The target was the histidine phosphotransferase of a Flavobacteriaceae bacterium.

Target sequence (residues cited without a prefix): MAYDLKQVEELADGDNEFKVTLVKAFVEEIPQDIQALEEAVNTKDHALTYQMAHKMKPNFMMFGRSDLMLLALSIEKRGKAEESFDEIAESFKELKAQTSLMIKAIVADFSF

Starting antibody Fv (heavy chain H: and light chain L:, each numbered sequentially): VH: EVQLVESGGGLIQPGGSLRLSCAASGLTLSDYYMHWVRQAPGKGLEWVSVLGPAGGTAYADSVKGRFTISRNNSKNTLYLQMNSLRAEDTAIYYCAREDNGALDSWGQGTLVTVSS VL: DIQMTQSPSSVSASVGDRVTITCRASQGIDKVLAWYQQKPGKAPQLLIYAADNLQSGVPPRFSGSGSGTDFTLTITSLQPEDFASYYCQQSYDMVSLTFGGGTKVEIK

The two are predicted to dock like this:
Amino acid sequence: MAYDLKQVEELADGDNEFKVTLVKAFVEEIPQDIQALEEAVNTKDHALTYQMAHKMKPNFMMFGRSDLMLLALSIEKRGKAEESFDEIAESFKELKAQTSLMIKAIVADFSF
Amino acid sequence: EVQLVESGGGLIQPGGSLRLSCAASGLTLSDYYMHWVRQAPGKGLEWVSVLGPAGGTAYADSVKGRFTISRNNSKNTLYLQMNSLRAEDTAIYYCAREDNGALDSWGQGTLVTVSS
Amino acid sequence: DIQMTQSPSSVSASVGDRVTITCRASQGIDKVLAWYQQKPGKAPQLLIYAADNLQSGVPPRFSGSGSGTDFTLTITSLQPEDFASYYCQQSYDMVSLTFGGGTKVEIK
Repeated sequence: MAYDLKQVEELADGDNEFKVTLVKAFVEEIPQDIQALEEAVNTKDHALTYQMAHKMKPNFMMFGRSDLMLLALSIEKRGKAEESFDEIAESFKELKAQTSLMIKAIVADFSF
Repeated sequence: EVQLVESGGGLIQPGGSLRLSCAASGLTLSDYYMHWVRQAPGKGLEWVSVLGPAGGTAYADSVKGRFTISRNNSKNTLYLQMNSLRAEDTAIYYCAREDNGALDSWGQGTLVTVSS
Repeated sequence: DIQMTQSPSSVSASVGDRVTITCRASQGIDKVLAWYQQKPGKAPQLLIYAADNLQSGVPPRFSGSGSGTDFTLTITSLQPEDFASYYCQQSYDMVSLTFGGGTKVEIK
């Protein structure tokens, strides 16, 4: 599945307006985070790379994408360990692609 | 260094109310999913409640309708308002920060005893 | 709710022993599982996150493995300070965390 709202719905506790607010915030925030992470990777900034990858993980989890959370975790760990940007960039390319597909699905489903 | 310090526990009769506080330093509470977890004497760990960065809340079924999680951002303090207390609510109550899908920082806990 | 079944409930062991603790989830949770150590009268402390990632400051004799439903915590050479209770915990559902029942590791 491209995403899952079970956790968001629990946090909204039956308040559909609040649910839509949470979802809208996600689709506005994540593209900005991806852009910031991309800039960190392109400039080979290890510290900013792991900080941005770290920031993104809860949102992936909340939308049922534990696979993307784990992928972001791998980028974070490699950034913290100051590993090669060849491997970091490869993982980031996959993260960006999957995040784009997820955002498109949400935007379509909510008619944003 | 992250520190979480709980307070507000004590002895209370069934049906009573208490408010627990968790003062945080070294982190901004509103950036994290923050949890309350309890442990009855001699028993295991039981999740109680969560408050998310955007203000969403969730509760264990055993406390829904009786407990309320909240925070004061200017004081960087998390709260648990406990109403209609029962003997089975007797426990040490911990606040904890979630990071990496795990509770990576815990307070030392505050004891709540519900007894006649 | 995602039920976490932890075994054994206790184990009696000597310094230097290898100890293995298992945890089973009632549904797939990917690798979103943590392990905690708790000493008497103290708060729990995180050992392992995301099934197999060692928390900073945790000795390398601790290791975690597993994915899906079956998870293992291993202590490869038990030390005196490792006599404690251990808990697994899923946060695959971040708004309804659940813990295993715990394992008490005691000195033989």

All structures and binding outcomes below were computed predictions, and none was measured in an assay.

## Variant 1: H:N100D + H:A102S

Both mutations lay in CDR-H3, where H:N100 hydrogen-bonded to the target's K57 and H:A102 made no consistent contact. Due to this pair, the predicted interaction was severely undermined, and the starting design remained the parent sequence. The variant could not be placed reliably on the target, and the loss could not be assigned to either mutation.

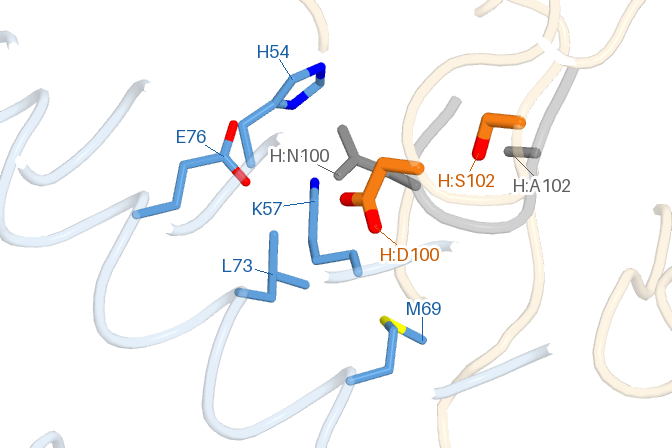
H:N100D + H:A102S near target H54, K57, M69, L73 and E76, with old side chains in gray, new ones in orange and target residues in blue. Each close-up shows one of several predicted models, with close polar atoms joined by dashes; only those that persist from model to model count as bonds in the text.

## Variant 2: H:D99Y

H:D99, also in CDR-H3, only grazed the target's H54. The H:D99Y variant, set against the parent sequence, was predicted to be a much weaker binder and was dropped. No dependable binding mode emerged. So slight an original contact did not explain the loss, although the aspartate may have supported the loop's shape or left too little room for an aromatic ring.

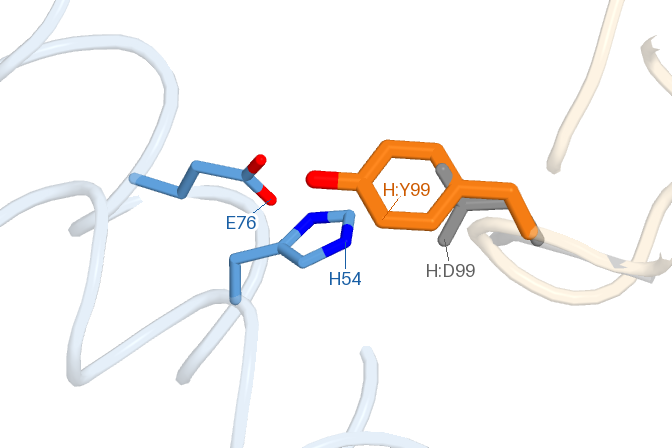
H:D99Y overlaid on the parent's pose, with target H54 and E76.

## Variant 3: L:Y92Q

In CDR-L3, L:Y92 packed against S66 and made a backbone hydrogen bond to Q7. When L:Y92Q was assessed, its computed binding was far weaker than that of the parent sequence, which was retained. The position of the variant on the target was uncertain. A backbone bond does not require tyrosine, so the loss more plausibly reflected the ring's role in packing and in bracing the loop.

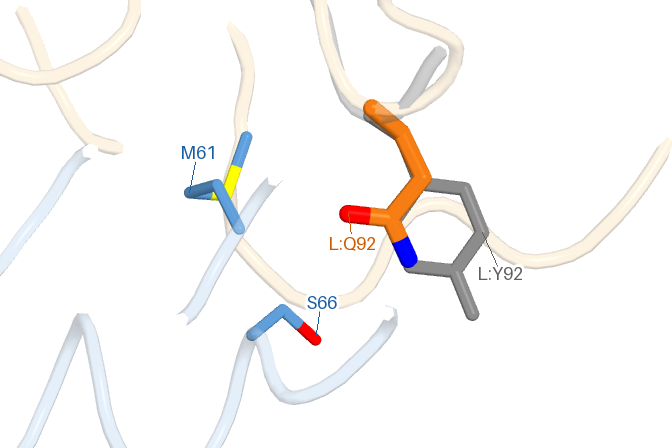
L:Y92Q overlaid on the parent's pose, with target M61 and S66.

## Variant 4: H:G101M

H:G101 in CDR-H3 had no side chain and no persistent contact with the target. In silico, the affinity of H:G101M improved greatly, and this variant became the parent sequence.

The methionine packed against P58, M61 and M69. Elsewhere, L:M94 gained contact with P58, while L:Y49 lost its packing on L73. A flexible, nonpolar side chain suits such a patch of proline and methionines, and it probably buried hydrophobic surface that glycine had left uncovered.

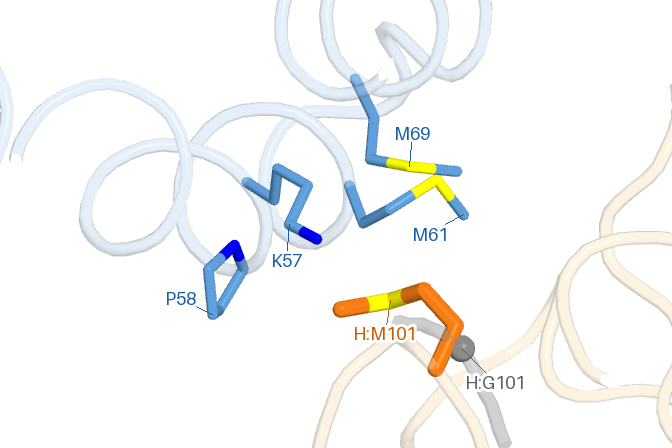
H:G101M with target K57, P58, M61 and M69.

## Variant 5: L:V95T

L:V95 in CDR-L3 rested against Q7, E10, L11 and M62. Against the target, L:V95T was predicted to perform on par with the parent sequence, and it was not adopted. Threonine kept the packing on Q7, E10 and L11 but not on M62, and L:M94 lost contact with P58. Threonine has nearly the shape of valine, which probably sufficed at this partly polar site.

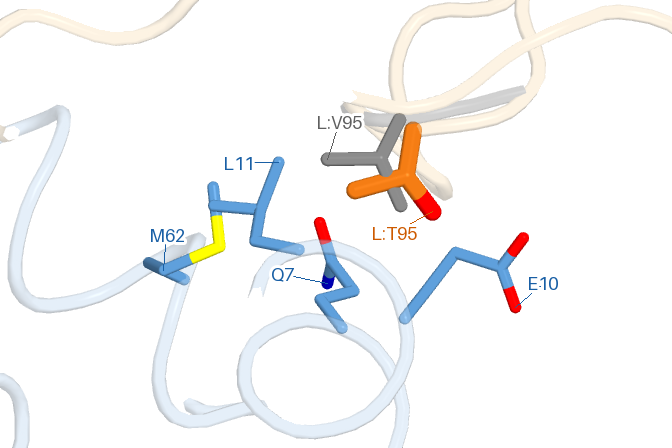
L:V95T with target Q7, E10, L11 and M62.

## Variant 6: L:K31R

L:K31 in CDR-L1 lay against L70. In summary, L:K31R was a neutral change in predicted binding, and the lysine was kept. Arginine packed on the same leucine, while the distant salt bridge between framework residue H:K64 and E10 disappeared. Both residues offer a long aliphatic stem, which was probably what mattered to a leucine partner.

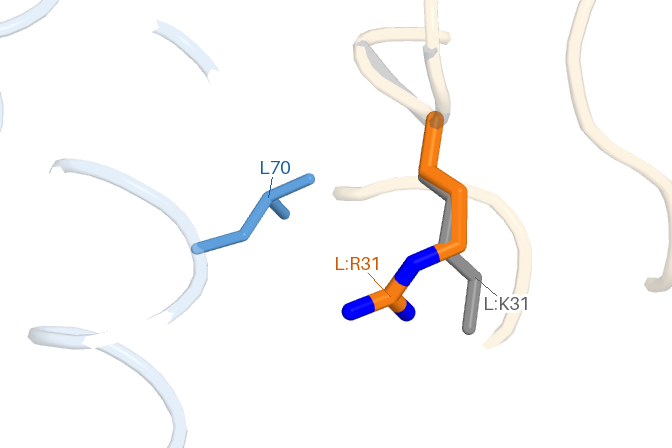
L:K31R with target L70.

## Variant 7: H:Y33V

In CDR-H1, H:Y33 packed against M62. Due to H:Y33V, the modelled interaction was badly undermined, and the parent sequence was unchanged. The variant had no well-defined placement on the target. Valine is hydrophobic but short, and it probably could not replace the reach and broad face of the ring beside the methionine.

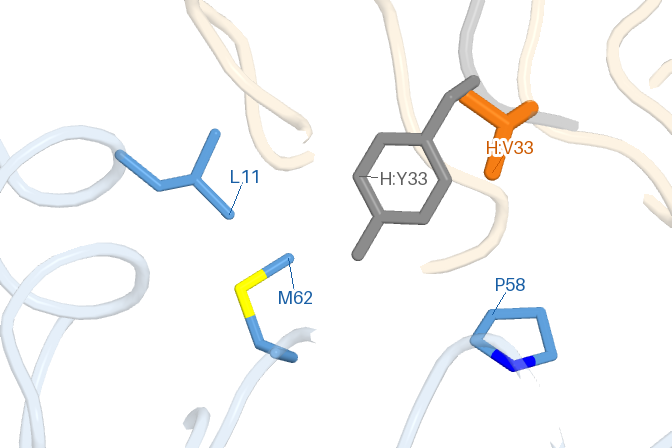
H:Y33V with target L11, P58 and M62.

## Variant 8: L:V32L

L:V32 in CDR-L1 contacted M61. The L:V32L variant, set against the parent sequence, was a far weaker binder in the prediction and was discarded.

Leucine reached M69 as well as M61, and H:Y33 gained packing on P58, but L:D30 and L:Y92 both lost their packing on S66. The larger side chain may have pushed the neighboring light-chain loops out of position, at a cost that the added hydrophobic contact did not repay.

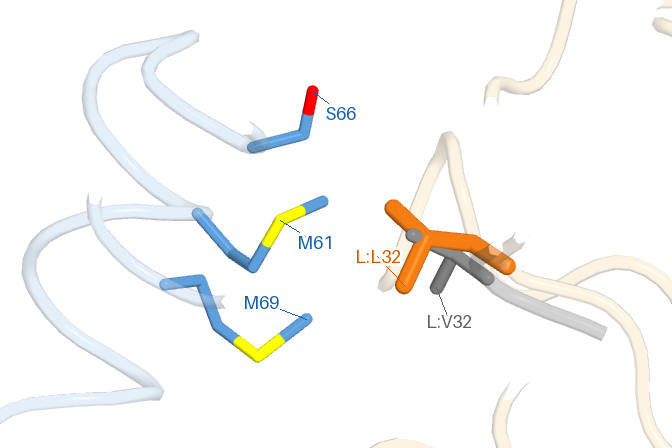
L:V32L with target M61, S66 and M69.

## Variant 9: H:N100V

This mutation replaced the CDR-H3 asparagine that hydrogen-bonded to K57. The predicted binding of H:N100V was much weaker than that of the parent sequence, so it was not carried forward.

Valine merely brushed the target's H54 and K57. In addition, the salt bridge from H:K64 to E10 was lost, and L:D93 came near the like-charged E10. The likeliest cause was the removal of a polar partner for K57, since a valine side chain cannot accept a hydrogen bond.

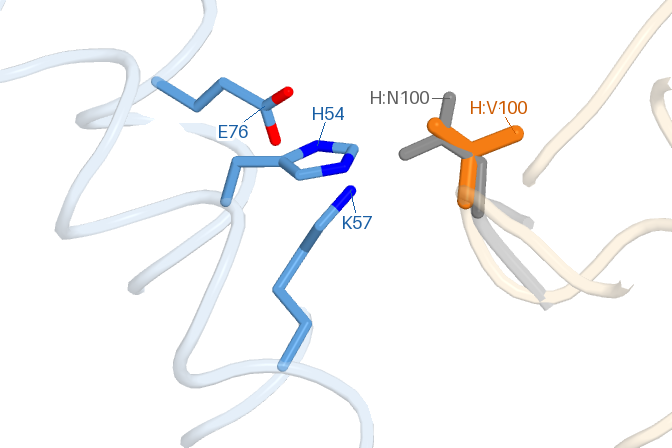
H:N100V with target H54, K57 and E76.

## Variant 10: H:N100D

The same asparagine, hydrogen-bonded to K57, was here changed to aspartate with no accompanying mutation. In silico, the affinity of H:N100D was on par with the parent sequence, which stayed in place.

Aspartate formed a salt bridge with K57 but also sat near the negative charge of E76, and the attraction and repulsion may have cancelled. The result cast suspicion on H:A102S in variant 1 without settling the matter, because the parent had since acquired H:G101M.

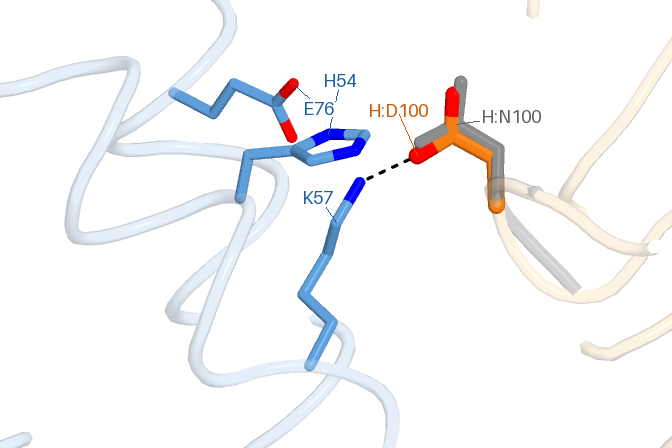
H:N100D with target H54, K57 and E76.

## Variant 11: H:G55A

H:G55 in CDR-H2 made only marginal contact with F18. Against the target, H:G55A performed about as well as the parent sequence in the model, and the glycine was retained. The alanine was just as peripheral to F18, so its methyl group apparently neither filled useful space nor caused a clash.

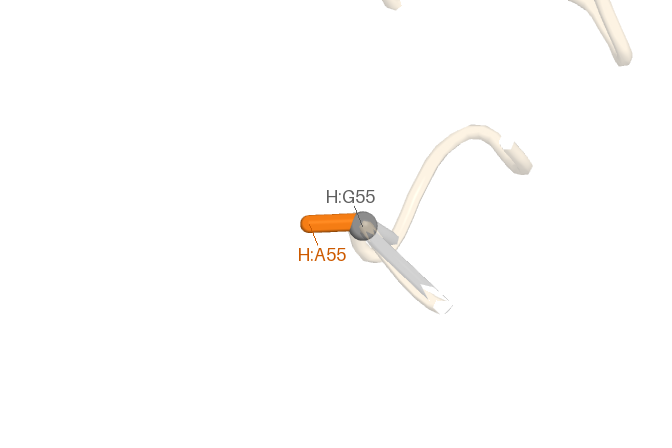
H:G55A, with no target residue near enough to be drawn.

## Variant 12: L:Y92L

In the current parent sequence, L:Y92 of CDR-L3 packed against S66. Overall, L:Y92L was a predicted setback and was not kept.

Leucine made a backbone hydrogen bond to Q7 but did not pack on S66. L:D30 also lost its packing on S66, and L:V95 lost contact with M62. Together with the glutamine result, this suggested that the position needed the size and flat shape of the ring, and that hydrophobicity alone was insufficient.

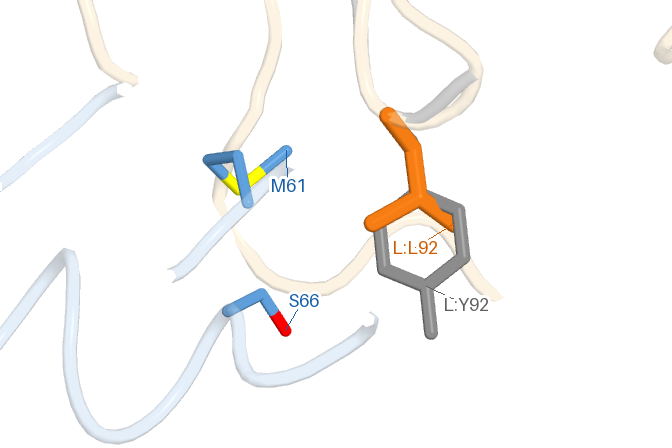
L:Y92L with target M61 and S66.

## Variant 13: L:M94W

L:M94 in CDR-L3 packed against P58, M61 and M62, and its backbone hydrogen-bonded to Q7. Due to L:M94W, the computed interaction was sharply undermined, and the methionine stayed. No trustworthy arrangement of the complex was obtained. The rigid, bulky indole probably did not fit a space to which a slender methionine could adapt.

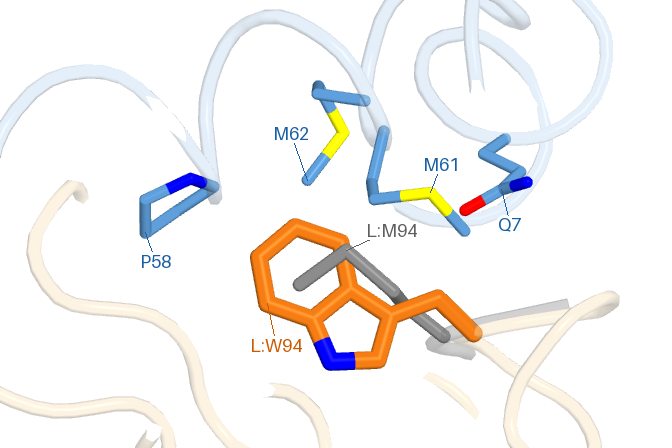
L:M94W with target Q7, P58, M61 and M62.

## Variant 14: L:D30N + L:V95T

L:D30 in CDR-L1 hydrogen-bonded to and packed against S66, while L:V95 contacted Q7, E10, L11 and M62. The double variant, set against the parent sequence, was predicted to be a stronger binder, and both mutations were carried forward.

The asparagine preserved the interactions with S66 and added packing on L70. The threonine behaved as before, retaining Q7, E10 and L11, while its contact with M62 and that of L:M94 with P58 were lost. Because L:V95T alone had been neutral on the same parent, L:D30N was the likelier source of the gain, although a joint effect remained possible. A neutral amide may have been easier than a carboxylate to place beside L70 and the acidic D67.

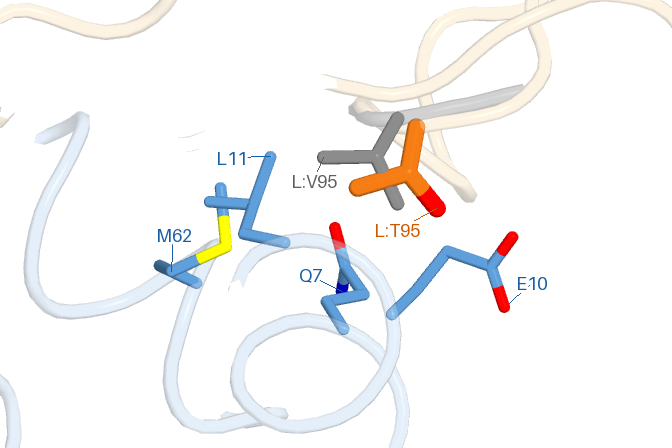
L:V95T with target Q7, E10, L11 and M62.

## Variant 15: H:A54K

H:A54 in CDR-H2 lay at the edge of contact with F18 and L22. The modelled binding of H:A54K was stronger than that of the parent sequence, which it replaced.

The lysine packed along A25 and F26 and formed a salt bridge with E29. H:Y33 also gained packing on P58, and H:M101 on K57. Lysine appeared to suit this helical surface in two ways, with its stem covering nonpolar residues and its charged tip reaching an acid too distant for alanine.

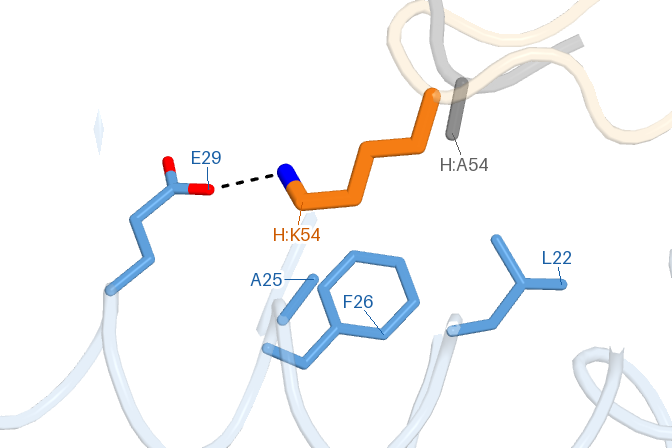
H:A54K with target L22, A25, F26 and E29.

## Variant 16: H:Y33M + L:N53Y

H:Y33 packed against P58 and M62, and L:N53 in CDR-L2 hydrogen-bonded to K77. In silico, the affinity of the double variant declined relative to the parent sequence, and neither mutation was adopted.

H:M33 contacted M62 but not P58, and L:Y53 traded the hydrogen bond for packing on L73 and K77. L:Y49 gained a hydrogen bond and packing with K77, and L:M94 gained packing on Q7, whereas H:K54 lost F26 and H:M101 lost K57. Removal of the H:Y33 ring was a plausible cause given the valine result, but the two mutations were not separated.

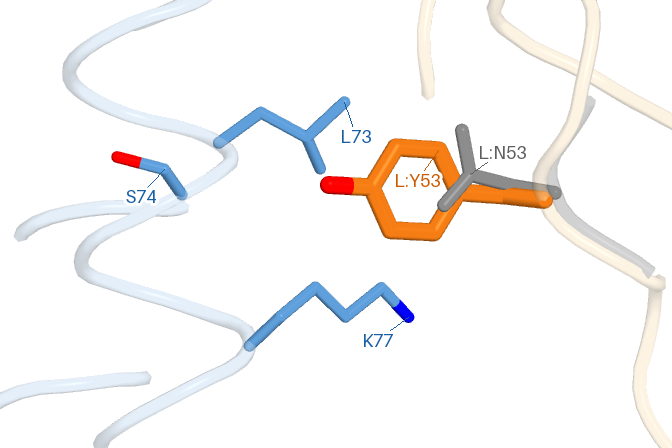
L:N53Y with target L73, S74 and K77.

## Final design and target preferences

The best design was variant 15, which carried H:A54K + H:G101M + L:D30N + L:V95T. It was predicted to bind far better than the starting design, with a confidently modelled interface.

Final sequence: VH: EVQLVESGGGLIQPGGSLRLSCAASGLTLSDYYMHWVRQAPGKGLEWVSVLGPKGGTAYADSVKGRFTISRNNSKNTLYLQMNSLRAEDTAIYYCAREDNMALDSWGQGTLVTVSS VL: DIQMTQSPSSVSASVGDRVTITCRASQGINKVLAWYQQKPGKAPQLLIYAADNLQSGVPPRFSGSGSGTDFTLTITSLQPEDFASYYCQQSYDMTSLTFGGGTKVEIK

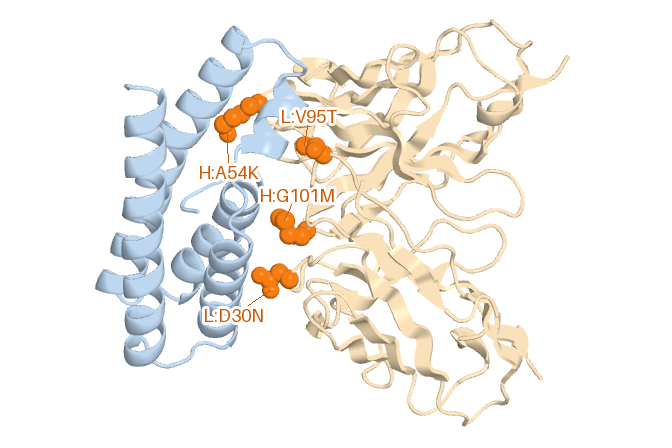
The whole final complex, with the target in pale blue, the binder in pale orange and the side chains that differ from the start as orange spheres.

The predictions favored close coverage of the target's hydrophobic helical patch at P58, M61, M62 and M69. This was supplied by flexible methionines at H:101 and L:94, a tyrosine at H:33 and a compact valine at L:32. Filling the vacancy at H:101 gave the largest predicted gain, whereas enlarging the already packed L:V32 or L:M94 was strongly disfavored.

Around this patch, the predictions favored side chains matched to their polar neighbors: lysine at H:54 for E29, asparagine or aspartate at H:100 for K57, and tyrosine at L:92 with, probably, a neutral amide at L:30 for S66. The final model also paired H:D99 with the target's H54, L:N53 with K77, L:D93 with K6 and H:K64 with D13, although only the first of these positions was tested alone. Conservative mutations at L:31, L:95 and H:55 made little difference. The changes to avoid, by these predictions, were replacing the rings at H:33 and L:92 with smaller side chains, putting an aromatic residue at H:99, and leaving K57 without a polar partner.